# Nanobody mutants against a Flavobacterium DUF306 domain-containing protein

Target sequence (possibly a single domain of the protein): MKRILTLGAIGLIALFESCGTAKSGPAIDILTDTNWQLTTINGKAADSTNYNSGLPVAYFSTDNKITGNGGCNRYNGSYNINDEGGINISQMASTKMFCPGNGESDYLKALESADGASVEKDKLVLLKGIEEVLVFKPKK

Starting nanobody, numbered sequentially along the chain: EVQLVESGGGLVQAGESLRLSCAASGSTSKIFLMGWYRQPPGKQREGVAAITSKDKITYAESVKGRFAISKANAKNTVYLQMNSLRPEDTAVYYCKVYTLTGSYWGQGTQVTVSS

A model of the two together, with the target as the first chain:
């Protein structure tokens, strides 16, 4: 490793090219250009009455952050996605308003559990194993 | 751009076995998950088994110990071995694959288990 200060098994940075998540490509462009609104959670249509501040929204930034509203609180975290469809969402934090029901906690739990992603112009699917734990459409 | 063809369905008696096959063609190199889903009569489609490109396998609880999923990468084919079949396993079985850019369903193959 010469000059690149350490990039092979690199953790610093973007130099390892490949975490898959900072790369460009049609799917990544669609993922990061879109505000995603939840339509399905754990195999059931998202019921707006479970989400005091409206149906959950997710935005994936090009610098590997995810932000949105979980139906009650705003949240943020980190994500990584590779060109083989693997996704990891971690380091989640949210504001701490109380809302009745389990809608937001179920959403955030499903979000962090995801291990696969499939991205189309009009649909984002997050998977855990065989389950489509979250399905989104573009907002607006 | 992935096409899927299922085969192997049919009518069998309870306790018997069937083996389903799903052959994928087209742009198959980016498939990260191949799975079997089923739709019982009058019910919603449900997941049965899946295998990832890294060979991680997941089963629905109702089929564990009786069904086995496998793949043959050289043929882009996923298999579902269904043993000890029960009448409640009666369904149309669908193959589904996922790539980062989309997912694709097969046409379905009927499995009917008589008592």
């Amino acid at each position: 490793m010469k000059r690149i200060l350490t990039l092979g098994a690199i953790g610093l940075i973007a130099l390892f090219e490949s975490c898959g998540t900072a790369k460009s490509g049609p799917a990544i462009d669609i993922l990061t250009d879109t505000n995603w609104q939840l339509t399905t959670i754990n195999g059931k249509a998202a019921d707006s009455t479970n989400y005091n501040s409206g149906l959950p929204v997710a935005y994936f930034s090009t610098d590997n952050k995810i932000t949105g509203n979980g139906g009650c609180n705003r949240y943020n975290g980190s994500y990584n996605i590779n060109d083989e469809g693997g996704i990891n969402i971690s380091q989640m934090a949210s504001t701490k308003m109380f809302c009745p029901g389990n809608g937001e906690s179920d959403y955030l739990k499903a979000l962090e559990s995801a291990d696969g992603a499939s991205v189309e112009k009009d649909k984002l699917v997050l998977l855990k194993g065989i389950e489509e734990v979250l399905v989104f459409k573009p907002k607006k | 751009e992935v096409q899927l063809v299922e085969s192997g369905g049919g009518l069998v008696q309870a306790g018997e076995s069937l083996r389903l096959s799903c052959a994928a063609s087209g742009s198959t190199s980016k498939i990260f998950l191949m799975g079997w889903y089923r739709q019982p009569p009058g019910k919603q489609r449900e997941g049965v088994a899946a295998i990832t490109s890294k060979d991680k396998i997941t089963y629905a609880e109702s089929v564990k110990g009786r069904f086995a999923i496998s793949k043959a990468n050289a043929k882009n084919t996923v298999y579902l071995q269904m043993n000890s079949l029960r009448p409640e396993d009666t369904a149309v079985y669908y193959c589904k694959v996922y790539t980062l850019t989309g997912s694709y369903w097969g046409q379905g193959t009927q499995v009917t288990v008589s008592s």

All structures, and all gains, losses and neutral effects, were computed rather than measured.

## Thr101→Leu + Gly102→Leu

The CDR3 mutant Thr101→Leu + Gly102→Leu ranked far worse than the starting design. Originally, Thr101 grazed target Ala27, Ser118, Val119 and Glu120, and the Gly102 backbone hydrogen-bonded to target Ser118. The mutant could not be placed reliably on the target, so its contacts were unknown and neither change could be singled out.

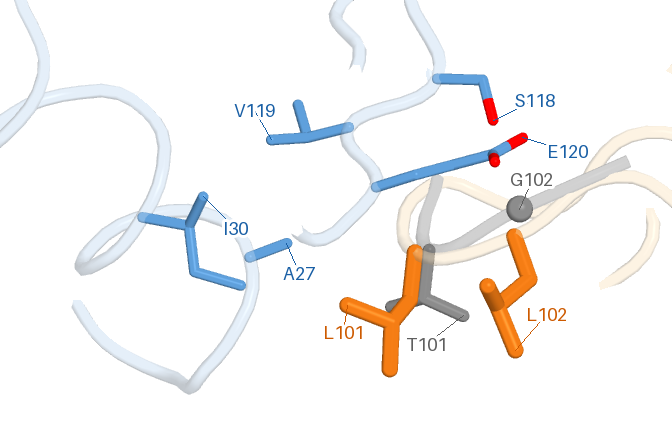
Thr101→Leu + Gly102→Leu near target Ala27, Ser118, Val119 and Glu120, with old side chains in gray, new ones in orange and target residues in blue. The close-ups each come from a single predicted structure, whose polar contacts are dashed; the text follows the consensus of the predictions, so the two can differ.

## Gly102→Leu

Alone, Gly102→Leu was predicted to destabilize the complex. The backbone hydrogen bond to target Ser118 disappeared, and leucine only brushed Ser118 and Glu120. Binder Thr101 gained packing against target Ala27 and binder Ser103 a hydrogen bond to target Glu120, but CDR1 Lys30 lost its salt bridge to target Asp83. Glycine, small and flexible, probably let the loop approach Ser118 closely.

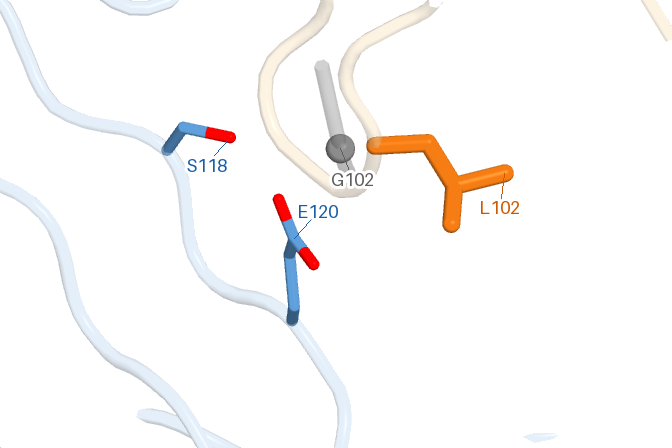
Gly102→Leu beside target Ser118 and Glu120.

## Thr101→Ser

Thr101→Ser ranked better than the starting design and became the running best. Serine kept threonine's glancing contacts with target Ala27, Ser118, Val119 and Glu120, while the neighboring Leu100 gained packing against target Ile28. Removing a methyl group may have let CDR3 settle differently, although the contacts at 101 did not explain the gain.

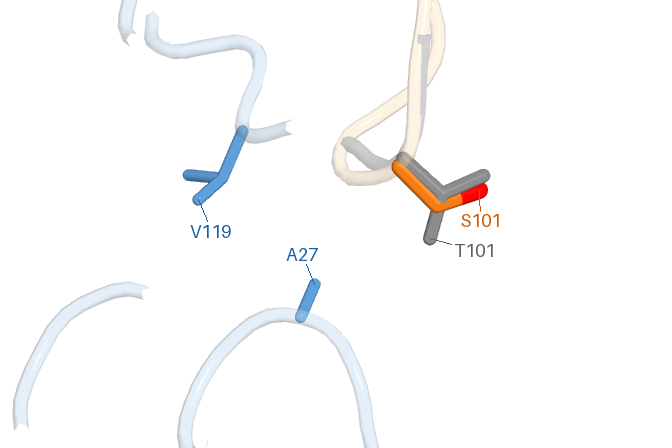
Thr101→Ser beside target Ala27 and Val119.

## Phe32→Leu + Ile57→Leu

Together, Phe32→Leu + Ile57→Leu were predicted to stabilize the complex, and both were carried forward. In CDR1, Phe32 had rested on target Glu84, Gly85, Gly116, Ala117 and Leu127; leucine kept only the glycines. CDR2 position 57 made no persistent target contact in either form. Binder Lys30 gained packing against target Asp83, and at target Glu84 a hydrogen bond from binder Ser53 replaced a salt bridge from binder Lys54. Neither change could be credited separately.

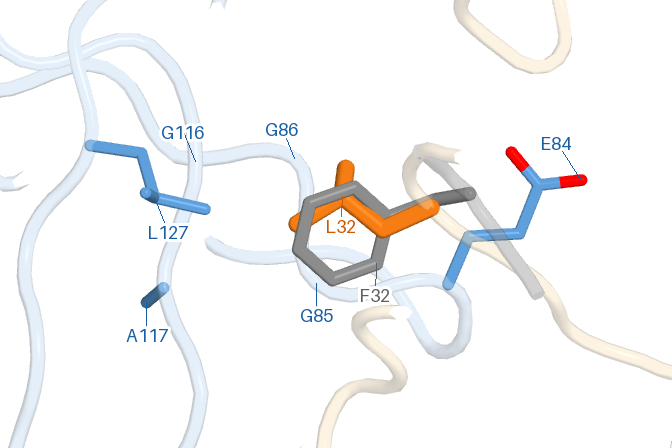
Phe32→Leu among target Glu84, Gly85, Gly86, Gly116, Ala117 and Leu127.

## Leu32→Tyr

Leu32→Tyr ranked better and replaced the running best. Tyrosine extended the packing from target Gly85 and Gly116 to Glu84, Gly86, Asp115 and Leu127, and hydrogen-bonded to the backbone and side chain of Asp115. Glycines leave backbone exposed, so this patch plausibly suited a flat ring long enough to bring a polar group to the aspartate.

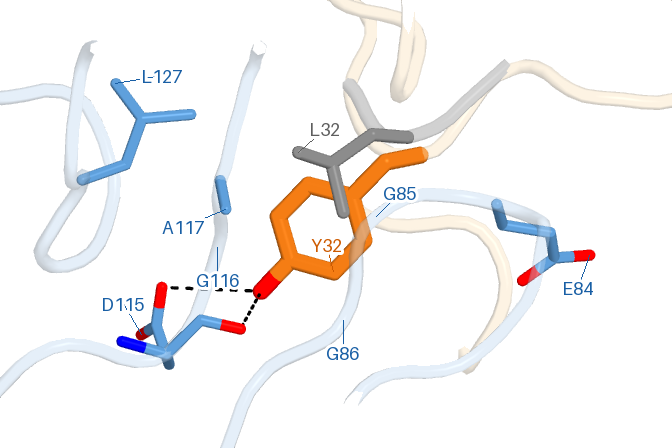
Leu32→Tyr with target Glu84, Gly85, Gly86, Asp115, Gly116 and Leu127.

## Thr58→Ser

The CDR2 change Thr58→Ser left the ranking essentially level and was not kept. Threonine had packed against target Ile130, whereas serine lay against Gly129 and hydrogen-bonded to the Ile130 backbone. The new contacts may have offset the lost hydrophobic one.

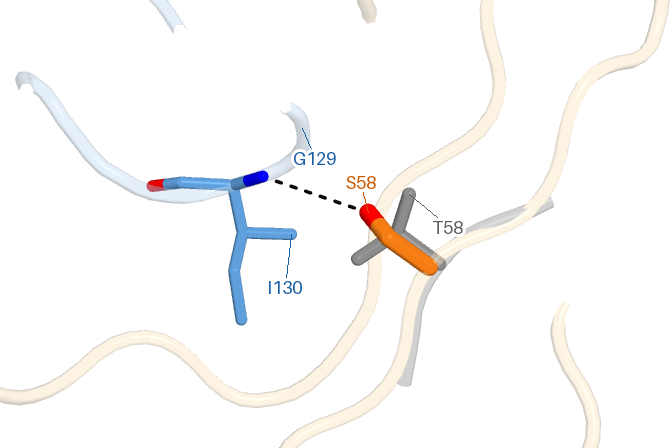
Thr58→Ser beside target Gly129 and Ile130.

## Ser29→Asn

With Ser29→Asn, predicted stability was about the same, and the running best stood. Neither residue at this CDR1 position engaged the target consistently, in keeping with a neutral exchange of small polar side chains.

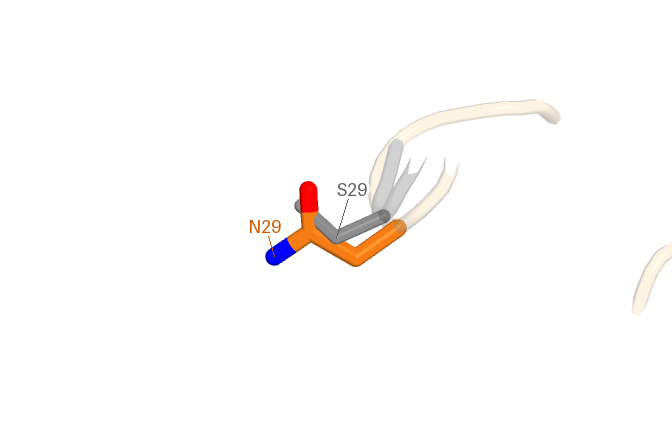
Ser29→Asn, with no target residue close enough to be drawn.

## Tyr32→Trp

Tyr32→Trp ranked on a par with the running best, which retained tyrosine. Tryptophan still covered target Glu84, Gly85, Gly86, Asp115 and Gly116, but lacked the Leu127 contact and the hydrogen bonds to Asp115. Binder Leu33 gained packing against target Gly129. The hydrogen bonds therefore seemed dispensable when a larger ring spanned the same patch.

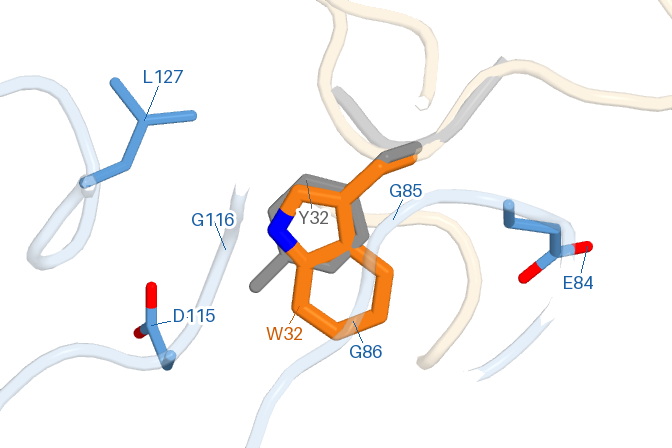
Tyr32→Trp with target Glu84, Gly85, Gly86, Asp115, Gly116 and Leu127.

## Ala50→Ile + Tyr98→Thr

Combining Ala50→Ile + Tyr98→Thr was predicted to destabilize the complex severely, and the pair was dropped. CDR2 Ala50 had packed against target Ile130, while CDR3 Tyr98 lay on target Leu127 and Glu132 and hydrogen-bonded to the latter. No trustworthy binding arrangement emerged for the mutant. Crowding at 50, loss of the ring at 98, or both could have been responsible.

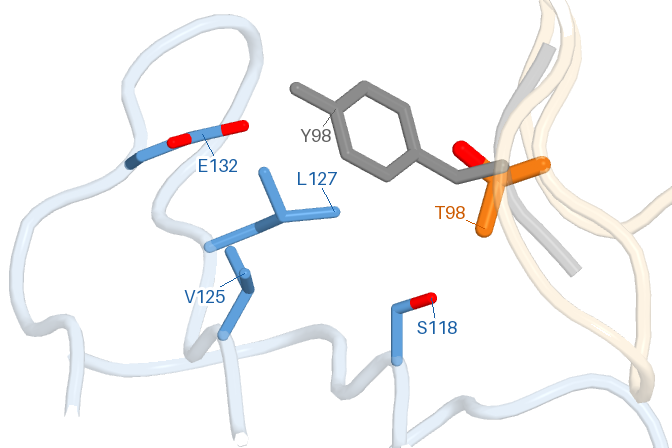
Tyr98→Thr, laid onto the earlier design's pose, near target Ser118, Val125, Leu127 and Glu132.

## Tyr98→Phe + Gly102→Lys

The mutant Tyr98→Phe + Gly102→Lys ranked far below the running best. Phenylalanine preserved the packing on target Leu127 and Glu132 but had no hydroxyl to bond with Glu132. Lys102 merely skimmed target Ser118 and Glu120, losing the backbone hydrogen bond to Ser118 as Leu102 had. That parallel implicated position 102, but the cost of removing the hydroxyl remained unresolved.

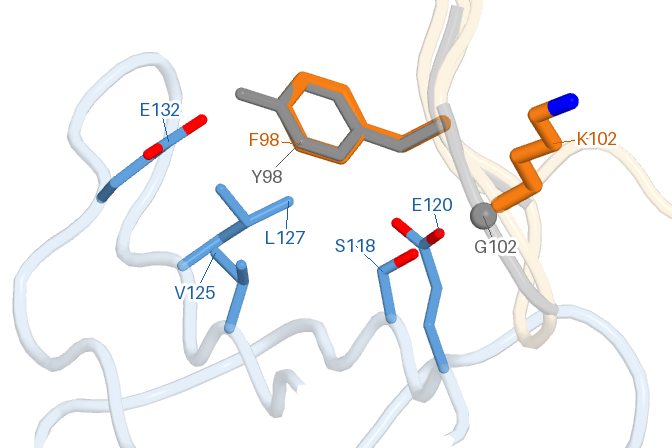
Tyr98→Phe + Gly102→Lys near target Ser118, Glu120, Val125, Leu127 and Glu132.

## Lys54→Asp + Ser101→Leu

Lys54→Asp + Ser101→Leu had no appreciable effect on the ranking, and neither change was adopted. CDR2 position 54 had no lasting target contact before or after its charge reversal. Leu101 packed against target Ala27, which serine had only grazed, and binder Gly102 gained a backbone hydrogen bond with target Val119. Leucine thus appeared tolerable at 101 with Gly102 intact.

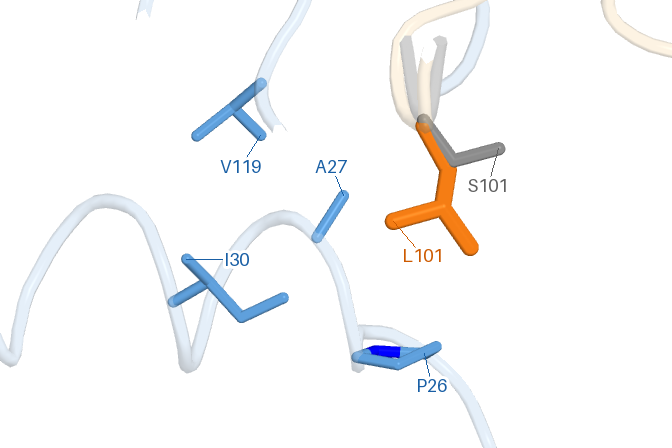
Ser101→Leu near target Pro26, Ala27, Ile30 and Val119.

## Lys30→Asp

A large predicted destabilization followed Lys30→Asp, which was discarded. Lysine had packed against target Asp83 and formed a salt bridge with it; aspartate held no stable contact, probably being repelled by this acidic loop. Binder Tyr32 also lost its packing on target Gly86 and its hydrogen bonds to Asp115. New links from Tyr32 to the target Ala117 backbone and from binder Lys54 to target Glu84 evidently did not compensate.

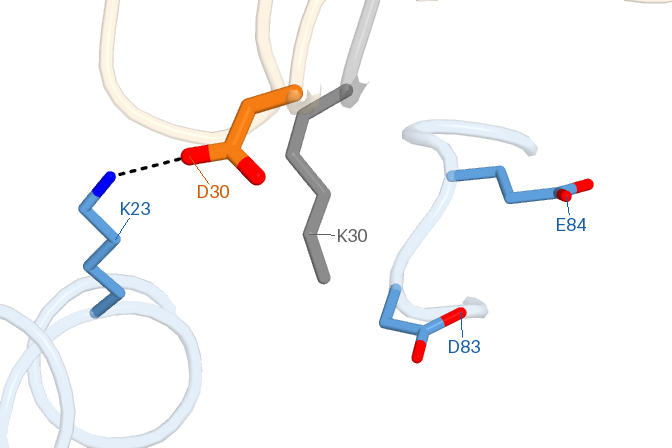
Lys30→Asp near target Lys23, Asp83 and Glu84.

## Tyr32→Phe + Thr58→Ser

Tyr32→Phe + Thr58→Ser ranked much worse than the running best. Phenylalanine returned to its original footprint, touching target Ala117 but giving up Gly86 and Asp115, hydrogen bonds included. Ser58 had only a faint contact with target Ile130. Binder Lys30 lost its packing on target Asp83, and binder Ser53 and Leu100 lost hydrogen bonds to target Glu84. Because Thr58→Ser alone had been neutral, Phe32 was the likelier cause, perhaps lacking the reach of tyrosine and tryptophan.

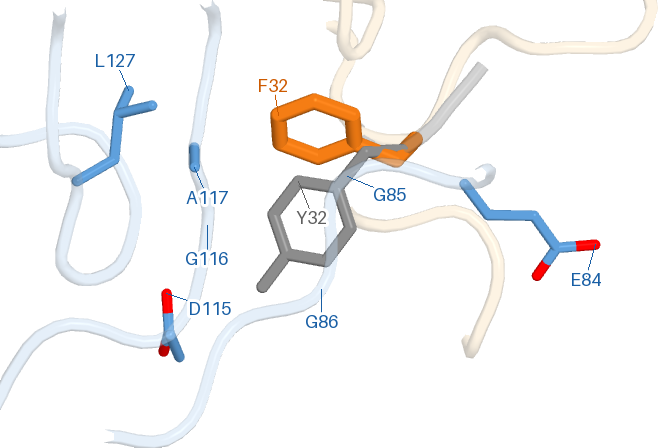
Tyr32→Phe with target Glu84, Gly85, Gly86, Asp115, Gly116, Ala117 and Leu127.

## Ala50→Arg + Ser101→Asn

The pair Ala50→Arg + Ser101→Asn was predicted to destabilize the complex strongly and was set aside. Arginine kept the packing on target Ile130 and added a hydrogen bond to its backbone, while Asn101 only brushed target Ala27 and Val119. Binder Lys30 lost packing on target Asp83. Binder Tyr32 lost its contact with target Gly86 and exchanged its hydrogen bond to the Asp115 backbone for one to Ala117. The bulky arginine may have shifted the binder, but neither change was tested alone.

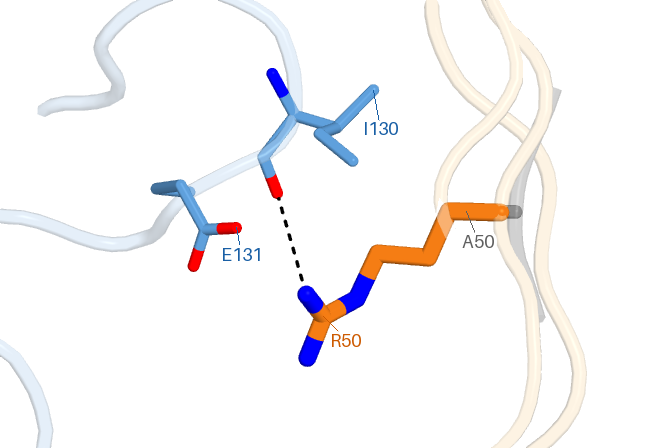
Ala50→Arg near target Ile130 and Glu131, with the old binder laid onto the new pose.

## Leu100→Lys

In CDR3, Leu100→Lys ranked far worse and was not retained. Like leucine, lysine packed against target Ala27, Ile28, Ile81, Asp83 and Gly85 and made backbone hydrogen bonds with Glu84 and Val119. The unchanged contacts did not explain the loss, which may have reflected the cost of burying a charge among largely nonpolar residues.

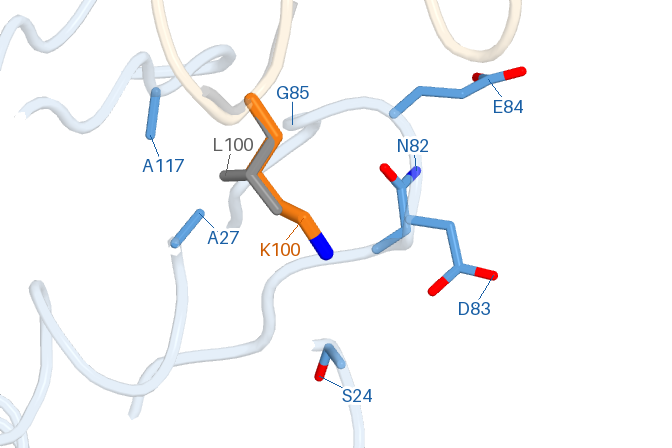
Leu100→Lys near target Ala27, Asn82, Asp83, Glu84, Gly85 and Ala117.

## Final design and target preferences

The best design overall carried Phe32→Tyr + Ile57→Leu + Thr101→Ser. It ranked far better than the starting nanobody, and its interface was predicted with confidence.

Final sequence: EVQLVESGGGLVQAGESLRLSCAASGSTSKIYLMGWYRQPPGKQREGVAAITSKDKLTYAESVKGRFAISKANAKNTVYLQMNSLRPEDTAVYYCKVYTLSGSYWGQGTQVTVSS

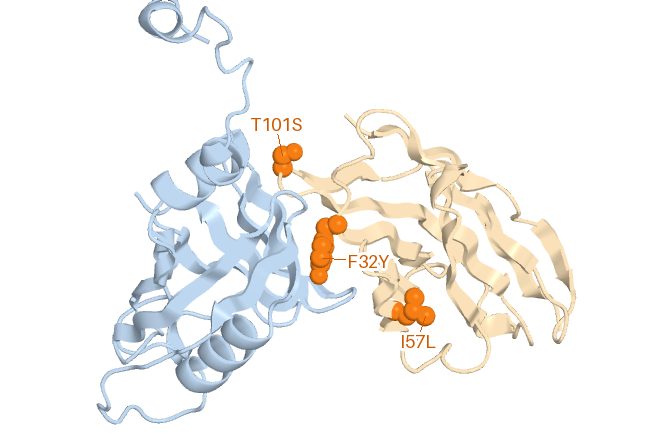
The final complex, with the target in pale blue, the binder in pale orange and side chains that differ from the start as orange spheres.

In CDR1, the predictions favored a positive residue at 30 facing target Asp83, and tyrosine or tryptophan at 32, spanning the glycine-rich patch as far as target Asp115. In CDR3, they favored hydrophobic leucine at 100 against target Ala27, Ile28 and Ile81, and glycine at 102, whose backbone bonded to target Ser118. Serine was preferred to threonine at 101, although leucine also seemed tolerated.

Binder Tyr98 on target Leu127 and Glu132, and Ala50 on target Ile130, appeared worth preserving, though both were altered only in double mutants. Untested supporting contacts joined binder Tyr37 to target Ile130, Ser53 to Glu84, Lys96 to Glu132 and Thr99 to Ser118. Binder positions 29, 54 and 58 seemed permissive toward the changes tried.

The predictions argued against an acidic residue at 30, lysine at 100 and large side chains at 102, and less directly against phenylalanine at 32 and bulk at 50.